# Side-chain requirements of a minibinder against a ubiquinol-cytochrome c chaperone domain

A tyrosine, following directly on a phenylalanine in one helix, marks the site examined here, a helical surface that mixes nonpolar and charged side chains. The target is a ubiquinol-cytochrome c chaperone domain-containing protein from Aurantimonadaceae, and the sequence shown may cover only one domain.

Target sequence: MFSQWRERRRHNRRIIDELYAAIVGRARRPVLFEACGIPDTVMGRFEALSLQMFLFLRRCRGSEALKPVAQDVVDRFIADMDDTLRQIGIGDQSVPKRMRKLAGQFYERVDAYDKAFASEDAPAAIARAFPGRALQADADADGEEARMLAREAIAEDERLAGISPDAILIGQLERETQP

Starting minibinder, 72 residues: MDIEKLFKEYPDLLKIYKFFVWIGQDKERASRRFVKFLLRIYEGEYTEEEVERVLEENRKVLSRVYEEAKRR

In silico complex, binder last:
């Protein structure tokens, strides 16, 4: 009885780790840094991951069945932040402060991107949300990089919408037709 | 742990709790995840007994802020 319970928990954890690894993989796509202009720095990589996490959470909010998985993936993301902060030599007294700031920043990104996706002229609103977030503060909101990043975010949103809840629930975040 | 005091001292914590509300779960689950987050960052490790104690001690403030966050 307890052994089967533990095996089910380990199985669910593997699913969450697979989903999170796929999210990280999408956030590391070179196009985001090369053509779309996200700085290839520690904070730029965090911004790319935050955007990809938002898109995944947006997909999950469209399906009641995915709400528990979404929350478990957020827990995995928070654990990754905590592990990263501890690895780079920040003292334990500093970790709560930095965690509060990073998690607060992530929520601000979710709120901003959610509003942009809900706008009547969503592509323009999404592009305008990037300067000072995924793009540097002096980036041109009407420039090629902001428009390219908005197109990438919208394309990823559409790709995720095409993945069934059942596939996500077993840890699959890829299109079936991908080689 | 006094969560009302923490919310006043650290506004980012309020944002984080509102995020757990935003992802669409009920008050009990949002509050539980937030308490686990707090215990993880301040204590490192925690027991389910600690989680339940912090939840009970802070039930009123967590409920009030949950309802405020839902109105957004």
């Amino acid at each position: 009885m307890f052994s089967q319970w533990r095996e089910r928990r380990r199985h669910n954890r593997r699913i969450i780790d697979e989903l999170y690894a796929a999210i990280v993989g999408r956030a590391r796509r070179p196009v985001l840094f090369e053509a779309c202009g996200i700085p290839d720095t520690v904070m730029g990589r965090f911004e790319a991951l935050s955007l990809q996490m938002f898109l995944f959470l947006r997909r999950c909010r469209g399906s009641e069945a995915l709400k528990p998985v979404a929350q478990d993936v957020v827990d995995r993301f928070i654990a990754d932040m905590d592990d990263t902060l501890r690895q780079i030599g920040i003292g334990d007294q500093s970790v709560p402060k930095r965690m509060r700031k990073l998690a607060g920043q992530f929520y601000e990104r979710v709120d901003a991107y959610d509003k942009a996706f809900a706008s009547e002229d969503a592509p323009a609103a999404i592009a305008r949300a990037f300067p000072g977030r995924a793009l540097q503060a002096d980036a041109d909101a009407d420039g090629e990089e902001a428009r390219m990043l908005a197109r990438e975010a919208i394309a990823e949103d559409e790709r995720l919408a095409g993945i069934s809840p059942d596939a996500i629930l077993i840890g699959q975040l890829e299109r079936e037709t991908q080689p | 742990m006094d969560i009302e005091k923490l919310f006043k001292e650290y506004p980012d914590l309020l944002k984080i709790y509102k995020f757990f509300v935003w992802i669409g779960q009920d008050k009990e689950r949002a509050s539980r995840r937030f308490v686990k987050f707090l215990l993880r960052i301040y204590e490192g490790e925690y027991t389910e007994e600690e989680v339940e104690r912090v939840l009970e001690e802070n039930r009123k403030v967590l409920s009030r802020v949950y309802e405020e966050a839902k109105r957004r």

All structures and outcomes below reflect a computational prediction of the interface, and none comes from an experiment. Mutations are always in the binder, and each is made on the working design, the best one so far. At first this is the starting sequence, which has no reliable predicted placement on the target.

## 1. Y10I+I16F

All told, the Y10I+I16F variant is predicted to bind the target more weakly. A binder loop loses an aromatic ring and helix 2 gains one. Neither design can be placed with confidence, so contacts cannot explain the decline, and the starting sequence is retained.

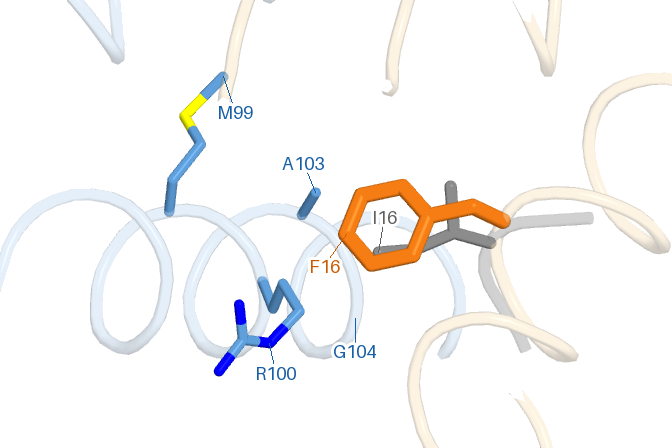
I16F near target Met99, Arg100, Ala103 and Gly104, with the old side chain gray, the new one orange and target residues blue. Throughout, dashed lines are the polar contacts of just the one model drawn; the text counts only contacts that most of the models share.

## 2. I23V

I23V in the binder leaves predicted binding about as it is. The helix 2 side chain becomes one carbon shorter, the binding mode remains uncertain, and the mutation is not kept.

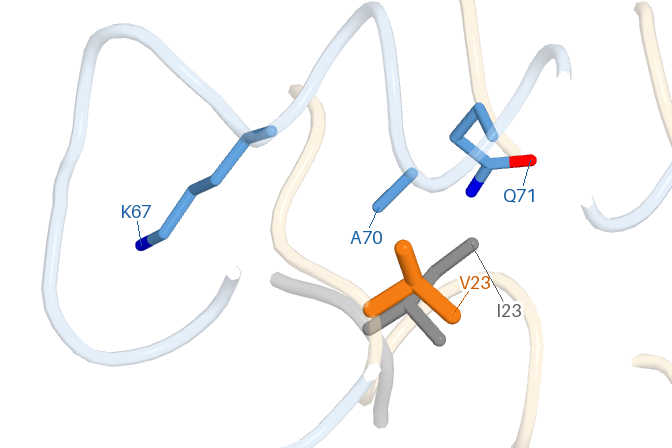
I23V beside target Lys67, Ala70 and Gln71.

## 3. F19L

For the F19L variant, the modelled interface binds far better. The binder now takes a well-defined position, with Leu19 in helix 2 against target Phe106 and Tyr107. A compact, branched side chain plausibly fits against these rings where phenylalanine is too bulky. This becomes the working design.

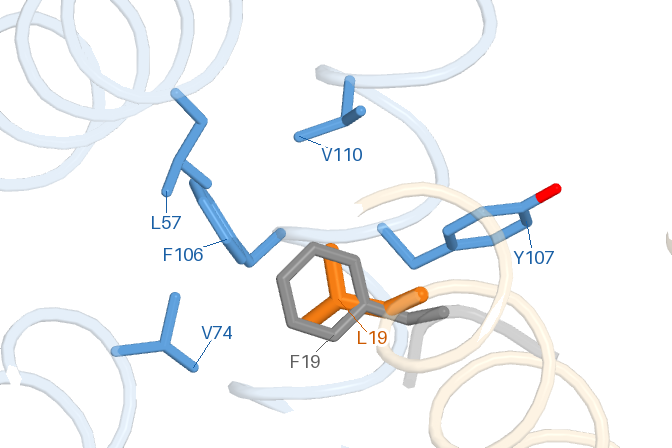
F19L with target Leu57, Val74, Phe106, Tyr107 and Val110.

## 4. I23W+G24Y

With I23W+G24Y, the binder is expected to hold the target far less firmly. In the working design, Ile23 rests on target Ala70, Gln71 and Val74, while Gly24 in the following binder loop grazes target Lys67. With two large rings here, the binder can no longer be placed reliably. Crowding is a likely cause, though neither mutation is tested alone.

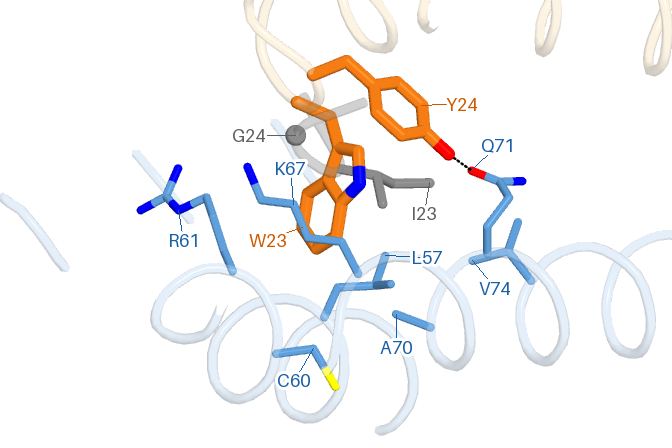
I23W+G24Y near target Arg61, Lys67, Ala70, Gln71 and Val74.

## 5. D12M+I16V

D12M+I16V leaves the predicted hold looser than that of the working design. In binder helix 2, Asp12 touches target Arg100 and Gly104, whereas Met12 reaches only Arg100. Val16 keeps the contact of Ile16 with target Ala103.

Binder Lys15 also loses target Gly104, suggesting that the helix sits less snugly there. New contacts from binder Phe37 to target Ala103 and from binder Arg40 to target Asp82 do not compensate.

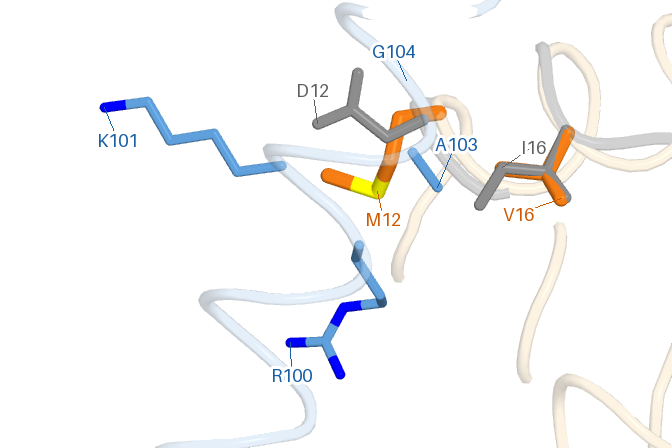
D12M+I16V with target Arg100, Lys101, Ala103 and Gly104.

## 6. F37L

Overall, the F37L variant is computed to bind far more weakly. Phe37 in binder helix 3 lies against target Ile78, and with leucine the arrangement of the complex becomes uncertain. The exchange that helps at position 19 fails here, perhaps because this position needs the reach of the ring.

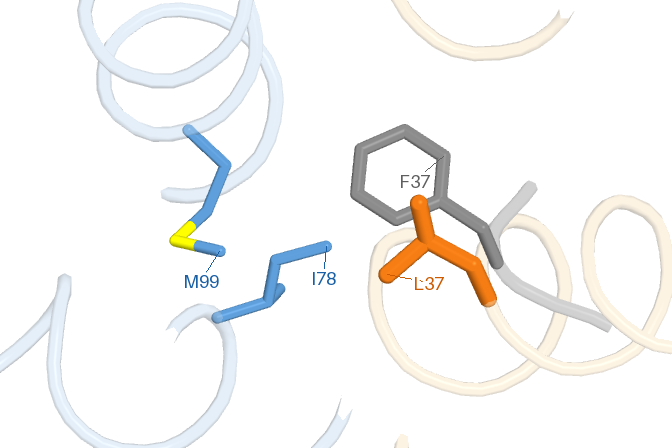
F37L beside target Ile78 and Met99.

## 7. D12E+K15P

D12E+K15P weakens predicted binding. Binder Glu12 forms a salt bridge with target Arg100 and binder Pro15 still touches target Tyr107, but both positions lose target Gly104. Binder Ile16, Leu19 and Phe20 gain contacts with target Gly104, Val110 and Gln71, respectively. Proline lacks a backbone NH and may disturb helix 2, though its effect is not isolated.

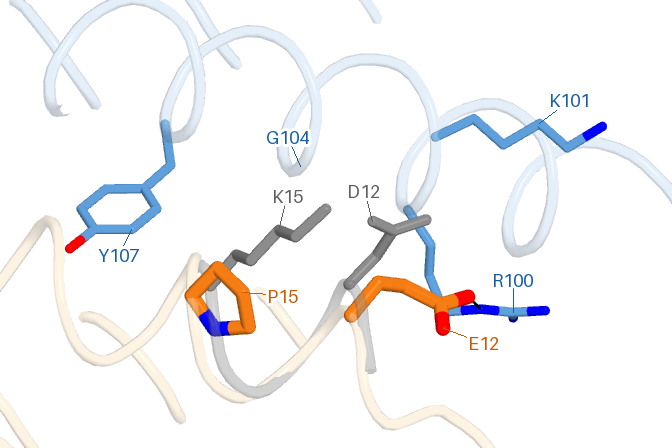
D12E+K15P with target Arg100, Lys101, Gly104 and Tyr107.

## 8. K15L+R33I

For the K15L+R33I variant, the interface is predicted to bind far worse. In binder helix 3, Ile33 still touches target Gln71 and Asp75 but lacks the salt bridges of Arg33 to target Asp72 and Asp75. Binder Leu15 keeps target Tyr107, while both it and binder Asp12 lose target Gly104. Either mutation could be responsible, and added packing by binder Leu19 and Phe37 does not offset the loss.

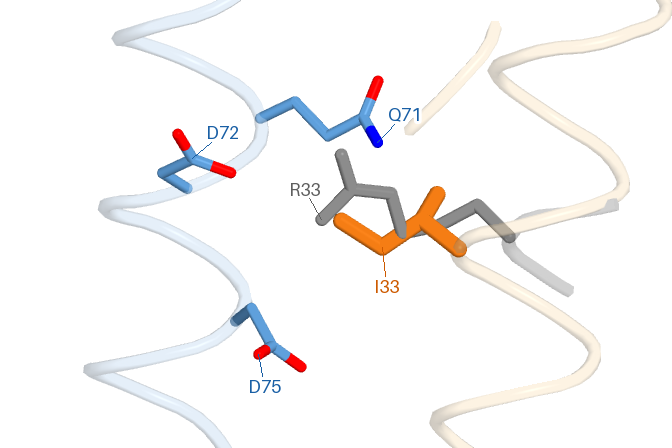
R33I facing target Gln71, Asp72 and Asp75.

## 9. L19M+Y42L

With L19M+Y42L, the modelled binder holds the target far less firmly. Binder Met19 keeps target Phe106 and Tyr107 and adds Val74. In binder helix 3, Tyr42 lies on target Pro96 and hydrogen-bonds to Arg100, whereas Leu42 makes no lasting contact. Binder Lys15 also loses target Gly104. The contacts point toward position 42, although methionine may contribute.

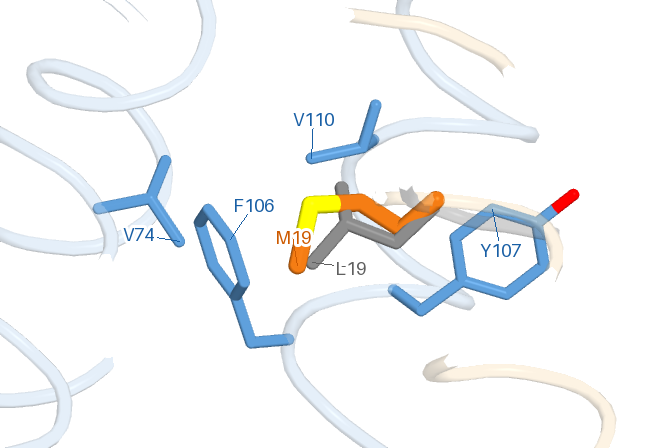
L19M among target Val74, Phe106, Tyr107 and Val110.

## 10. W22F

W22F leaves the computed hold far looser. Trp22 in binder helix 2 nestles among target Phe54, Leu57, Arg61, Val110 and Asp114, with a hydrogen bond to Asp114 and a backbone hydrogen bond to Arg61. Phe22 retains only the packing against Arg61 and Val110, and binder Asp12 loses target Gly104.

The smaller ring has no hydrogen-bond donor, which probably suits this partly polar pocket poorly. New salt bridges from binder Arg40 to target Asp82 and Asp83 do not rescue the design.

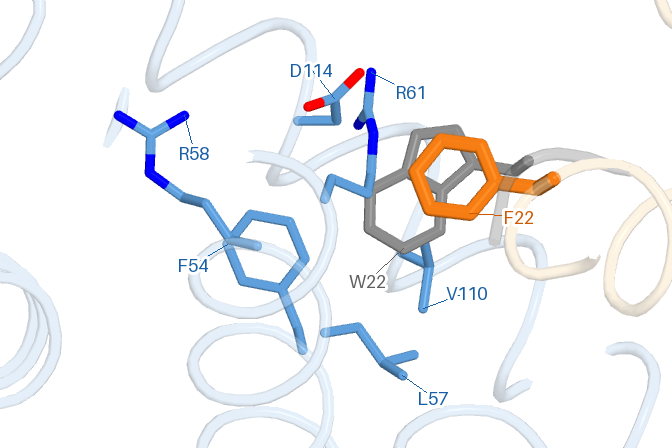
W22F among target Phe54, Leu57, Arg61, Val110 and Asp114.

## 11. K15R+Q25E

On balance, the K15R+Q25E variant is expected to bind far more weakly. Binder Arg15 keeps its charge and its contact with target Tyr107 but loses Gly104. In the binder loop, Glu25 reaches target Gln71 where Gln25 has no steady partner, and binder Phe37 and Arg40 also gain contacts. These changes hardly explain so large a decline, although loss of the Gly104 contact recurs whenever Lys15 is replaced.

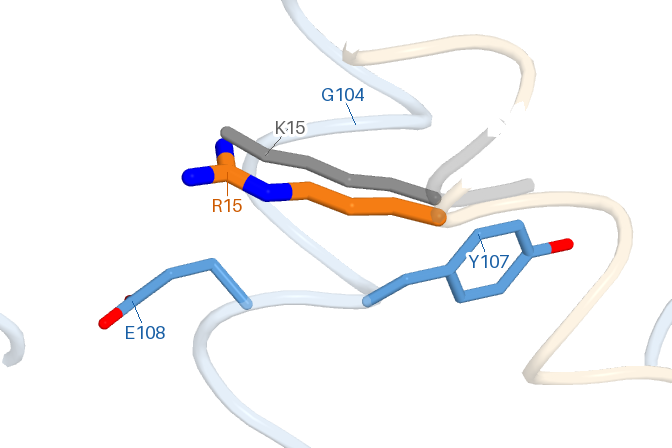
K15R near target Gly104, Tyr107 and Glu108.

## 12. Y42F

Y42F greatly weakens predicted binding. Only a hydroxyl is removed, yet the binder loses its well-defined position. Phenylalanine could in principle still cover target Pro96, so the hydrogen bond from binder Tyr42 to target Arg100 is probably important.

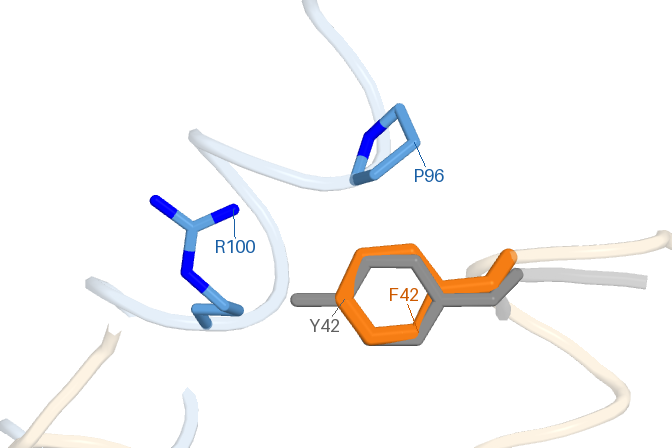
Y42F beside target Pro96 and Arg100.

## 13. R72K

For the R72K variant, the modelled interface binds about the same. The binder's terminal Arg72 forms salt bridges with target Asp111 and Asp114, whereas Lys72 has no persistent contact. Binder Phe37 gains target Ala103. Ion pairs from a presumably mobile chain end appear to add little, and the working design is unchanged.

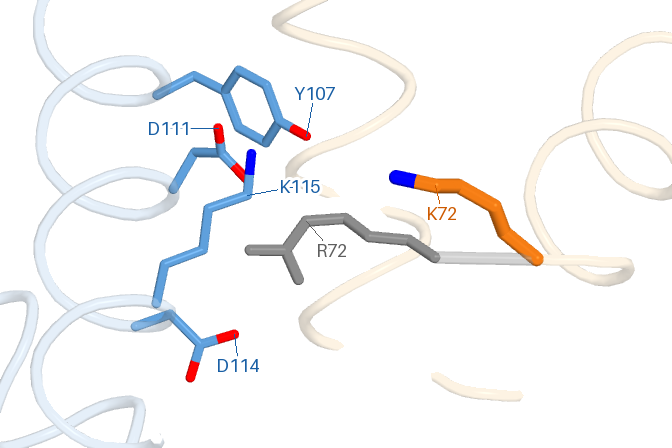
R72K near target Tyr107, Asp111, Asp114 and Lys115.

## 14. F20Y

With F20Y, the binder is predicted to hold the target about as firmly. Phe20 in binder helix 2 touches target Ile78, while Tyr20 instead meets target Val74 and hydrogen-bonds to Asp75. Binder Phe37 gains target Ala103, and binder Arg40 pairs with target Asp82. The exchange appears roughly even and is not kept.

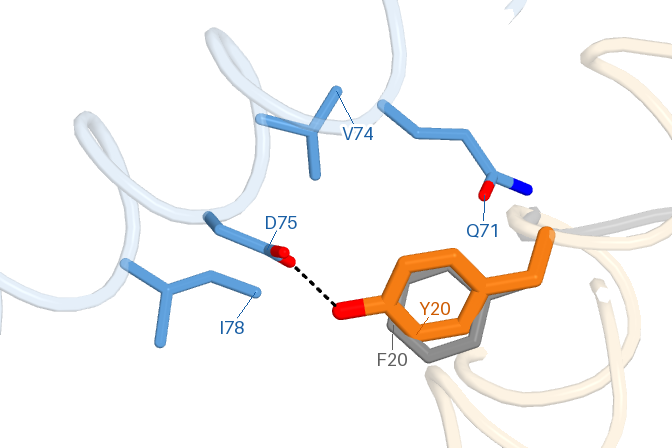
F20Y with target Gln71, Val74, Asp75 and Ile78.

## 15. W22Y+I41L

W22Y+I41L leaves the predicted hold tighter than that of the working design. Binder Tyr22 gives up target Phe54 and Leu57 in this model but still lies against Arg61, Val110 and Asp114. Unlike phenylalanine, it preserves the hydrogen bonds to Asp114 and Arg61, which supports a need for a donor on the ring.

In binder helix 3, Leu41 touches target Pro96 and Met99, as Ile41 does. The gain cannot be assigned to either mutation, and both join F19L in the working design.

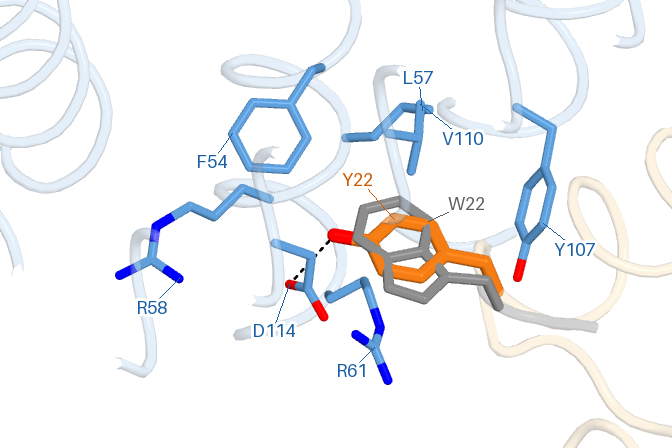
W22Y among target Phe54, Leu57, Arg61, Val110 and Asp114.

## 16. I16V

All told, the I16V variant is computed to bind about as strongly. Both side chains touch target Ala103, so the extra carbon seems dispensable. This hints that D12M drives the decline in design 5, although the background differs. Binder Ile16 stays.

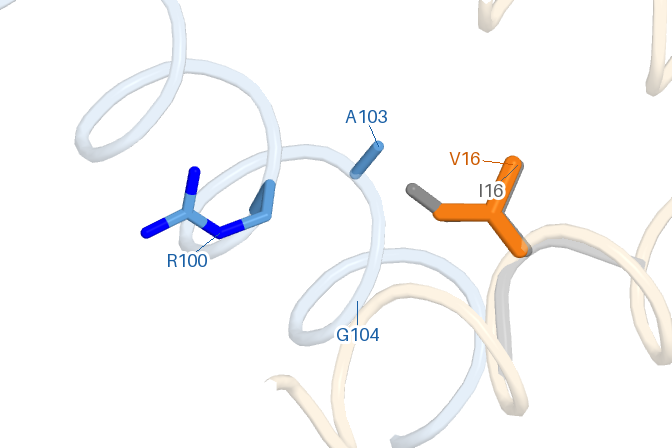
I16V beside target Arg100, Ala103 and Gly104.

## 17. Y10H+R33E

Y10H+R33E strengthens predicted binding. In the binder loop, His10 keeps the packing of Tyr10 against target Arg100 and adds a hydrogen bond to it. Binder Glu33 still touches target Gln71 but forfeits the salt bridges to Asp72 and Asp75 and brings a like charge near Asp75. Binder Gln25 loses a contact with target Gln71.

The new hydrogen bond may outweigh the apparent repulsion, but neither mutation is isolated. The salt bridges seem dispensable, which casts suspicion on K15L in design 8. Both mutations are carried forward.

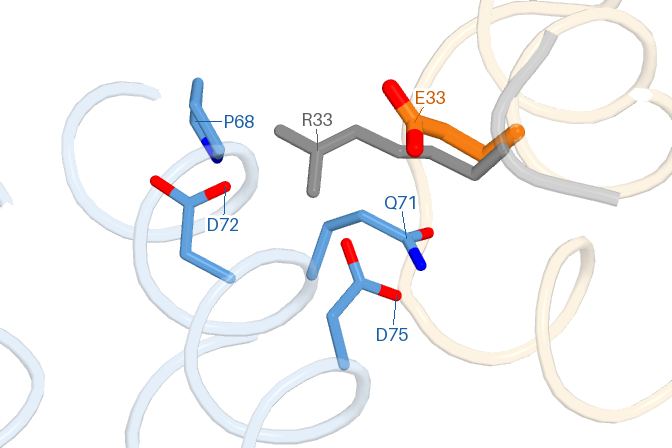
R33E near target Pro68, Gln71, Asp72 and Asp75.

## 18. I16V

For the I16V variant of the updated working design, the modelled interface binds much the same. Valine again preserves the contact with target Ala103 without evident benefit, and binder Ile16 is retained.

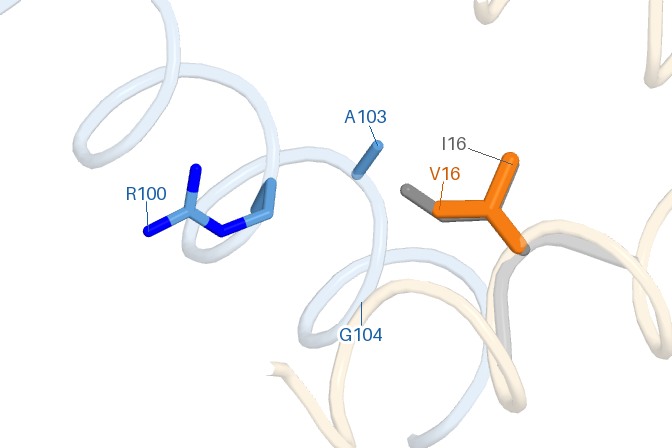
I16V with target Arg100, Ala103 and Gly104.

## The final design and the preferences of the site

The best overall is design 17, which carries Y10H+F19L+W22Y+R33E+I41L. Its interface is modelled with confidence, and it is predicted to bind far better than the starting design.

Final sequence: MDIEKLFKEHPDLLKIYKLFVYIGQDKERASREFVKFLLRLYEGEYTEEEVERVLEENRKVLSRVYEEAKRR

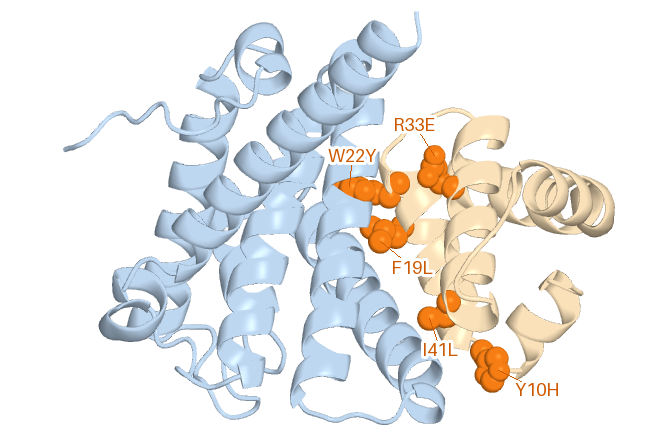
The final complex, with the target pale blue, the binder pale orange and side chains that differ from the start as orange spheres.

The predictions favor a nonpolar face on binder helices 2 and 3. Leucine at position 19, against target Phe106 and Tyr107, provides the clearest single gain. Binder Phe37 should keep its ring against target Ile78, and a medium aliphatic residue at 41 suits target Pro96 and Met99. Position 16 accepts isoleucine or valine, and position 20 phenylalanine or tyrosine.

They also favor aromatic residues that form hydrogen bonds: tyrosine or tryptophan at binder position 22 for target Asp114, and tyrosine at 42 for target Arg100. Histidine at 10 also engages Arg100, though it is supported only together with Glu33. Binder Asp12 and Lys15 seem best kept against target Gly104, on the evidence of paired mutations.

The models disfavor phenylalanine at binder positions 19, 22 and 42, leucine at 37, and large rings at 23 and 24 together. Extra salt bridges are a poor guide to predicted binding here, and should not come at the cost of close packing or the hydrogen bonds of the aromatic side chains.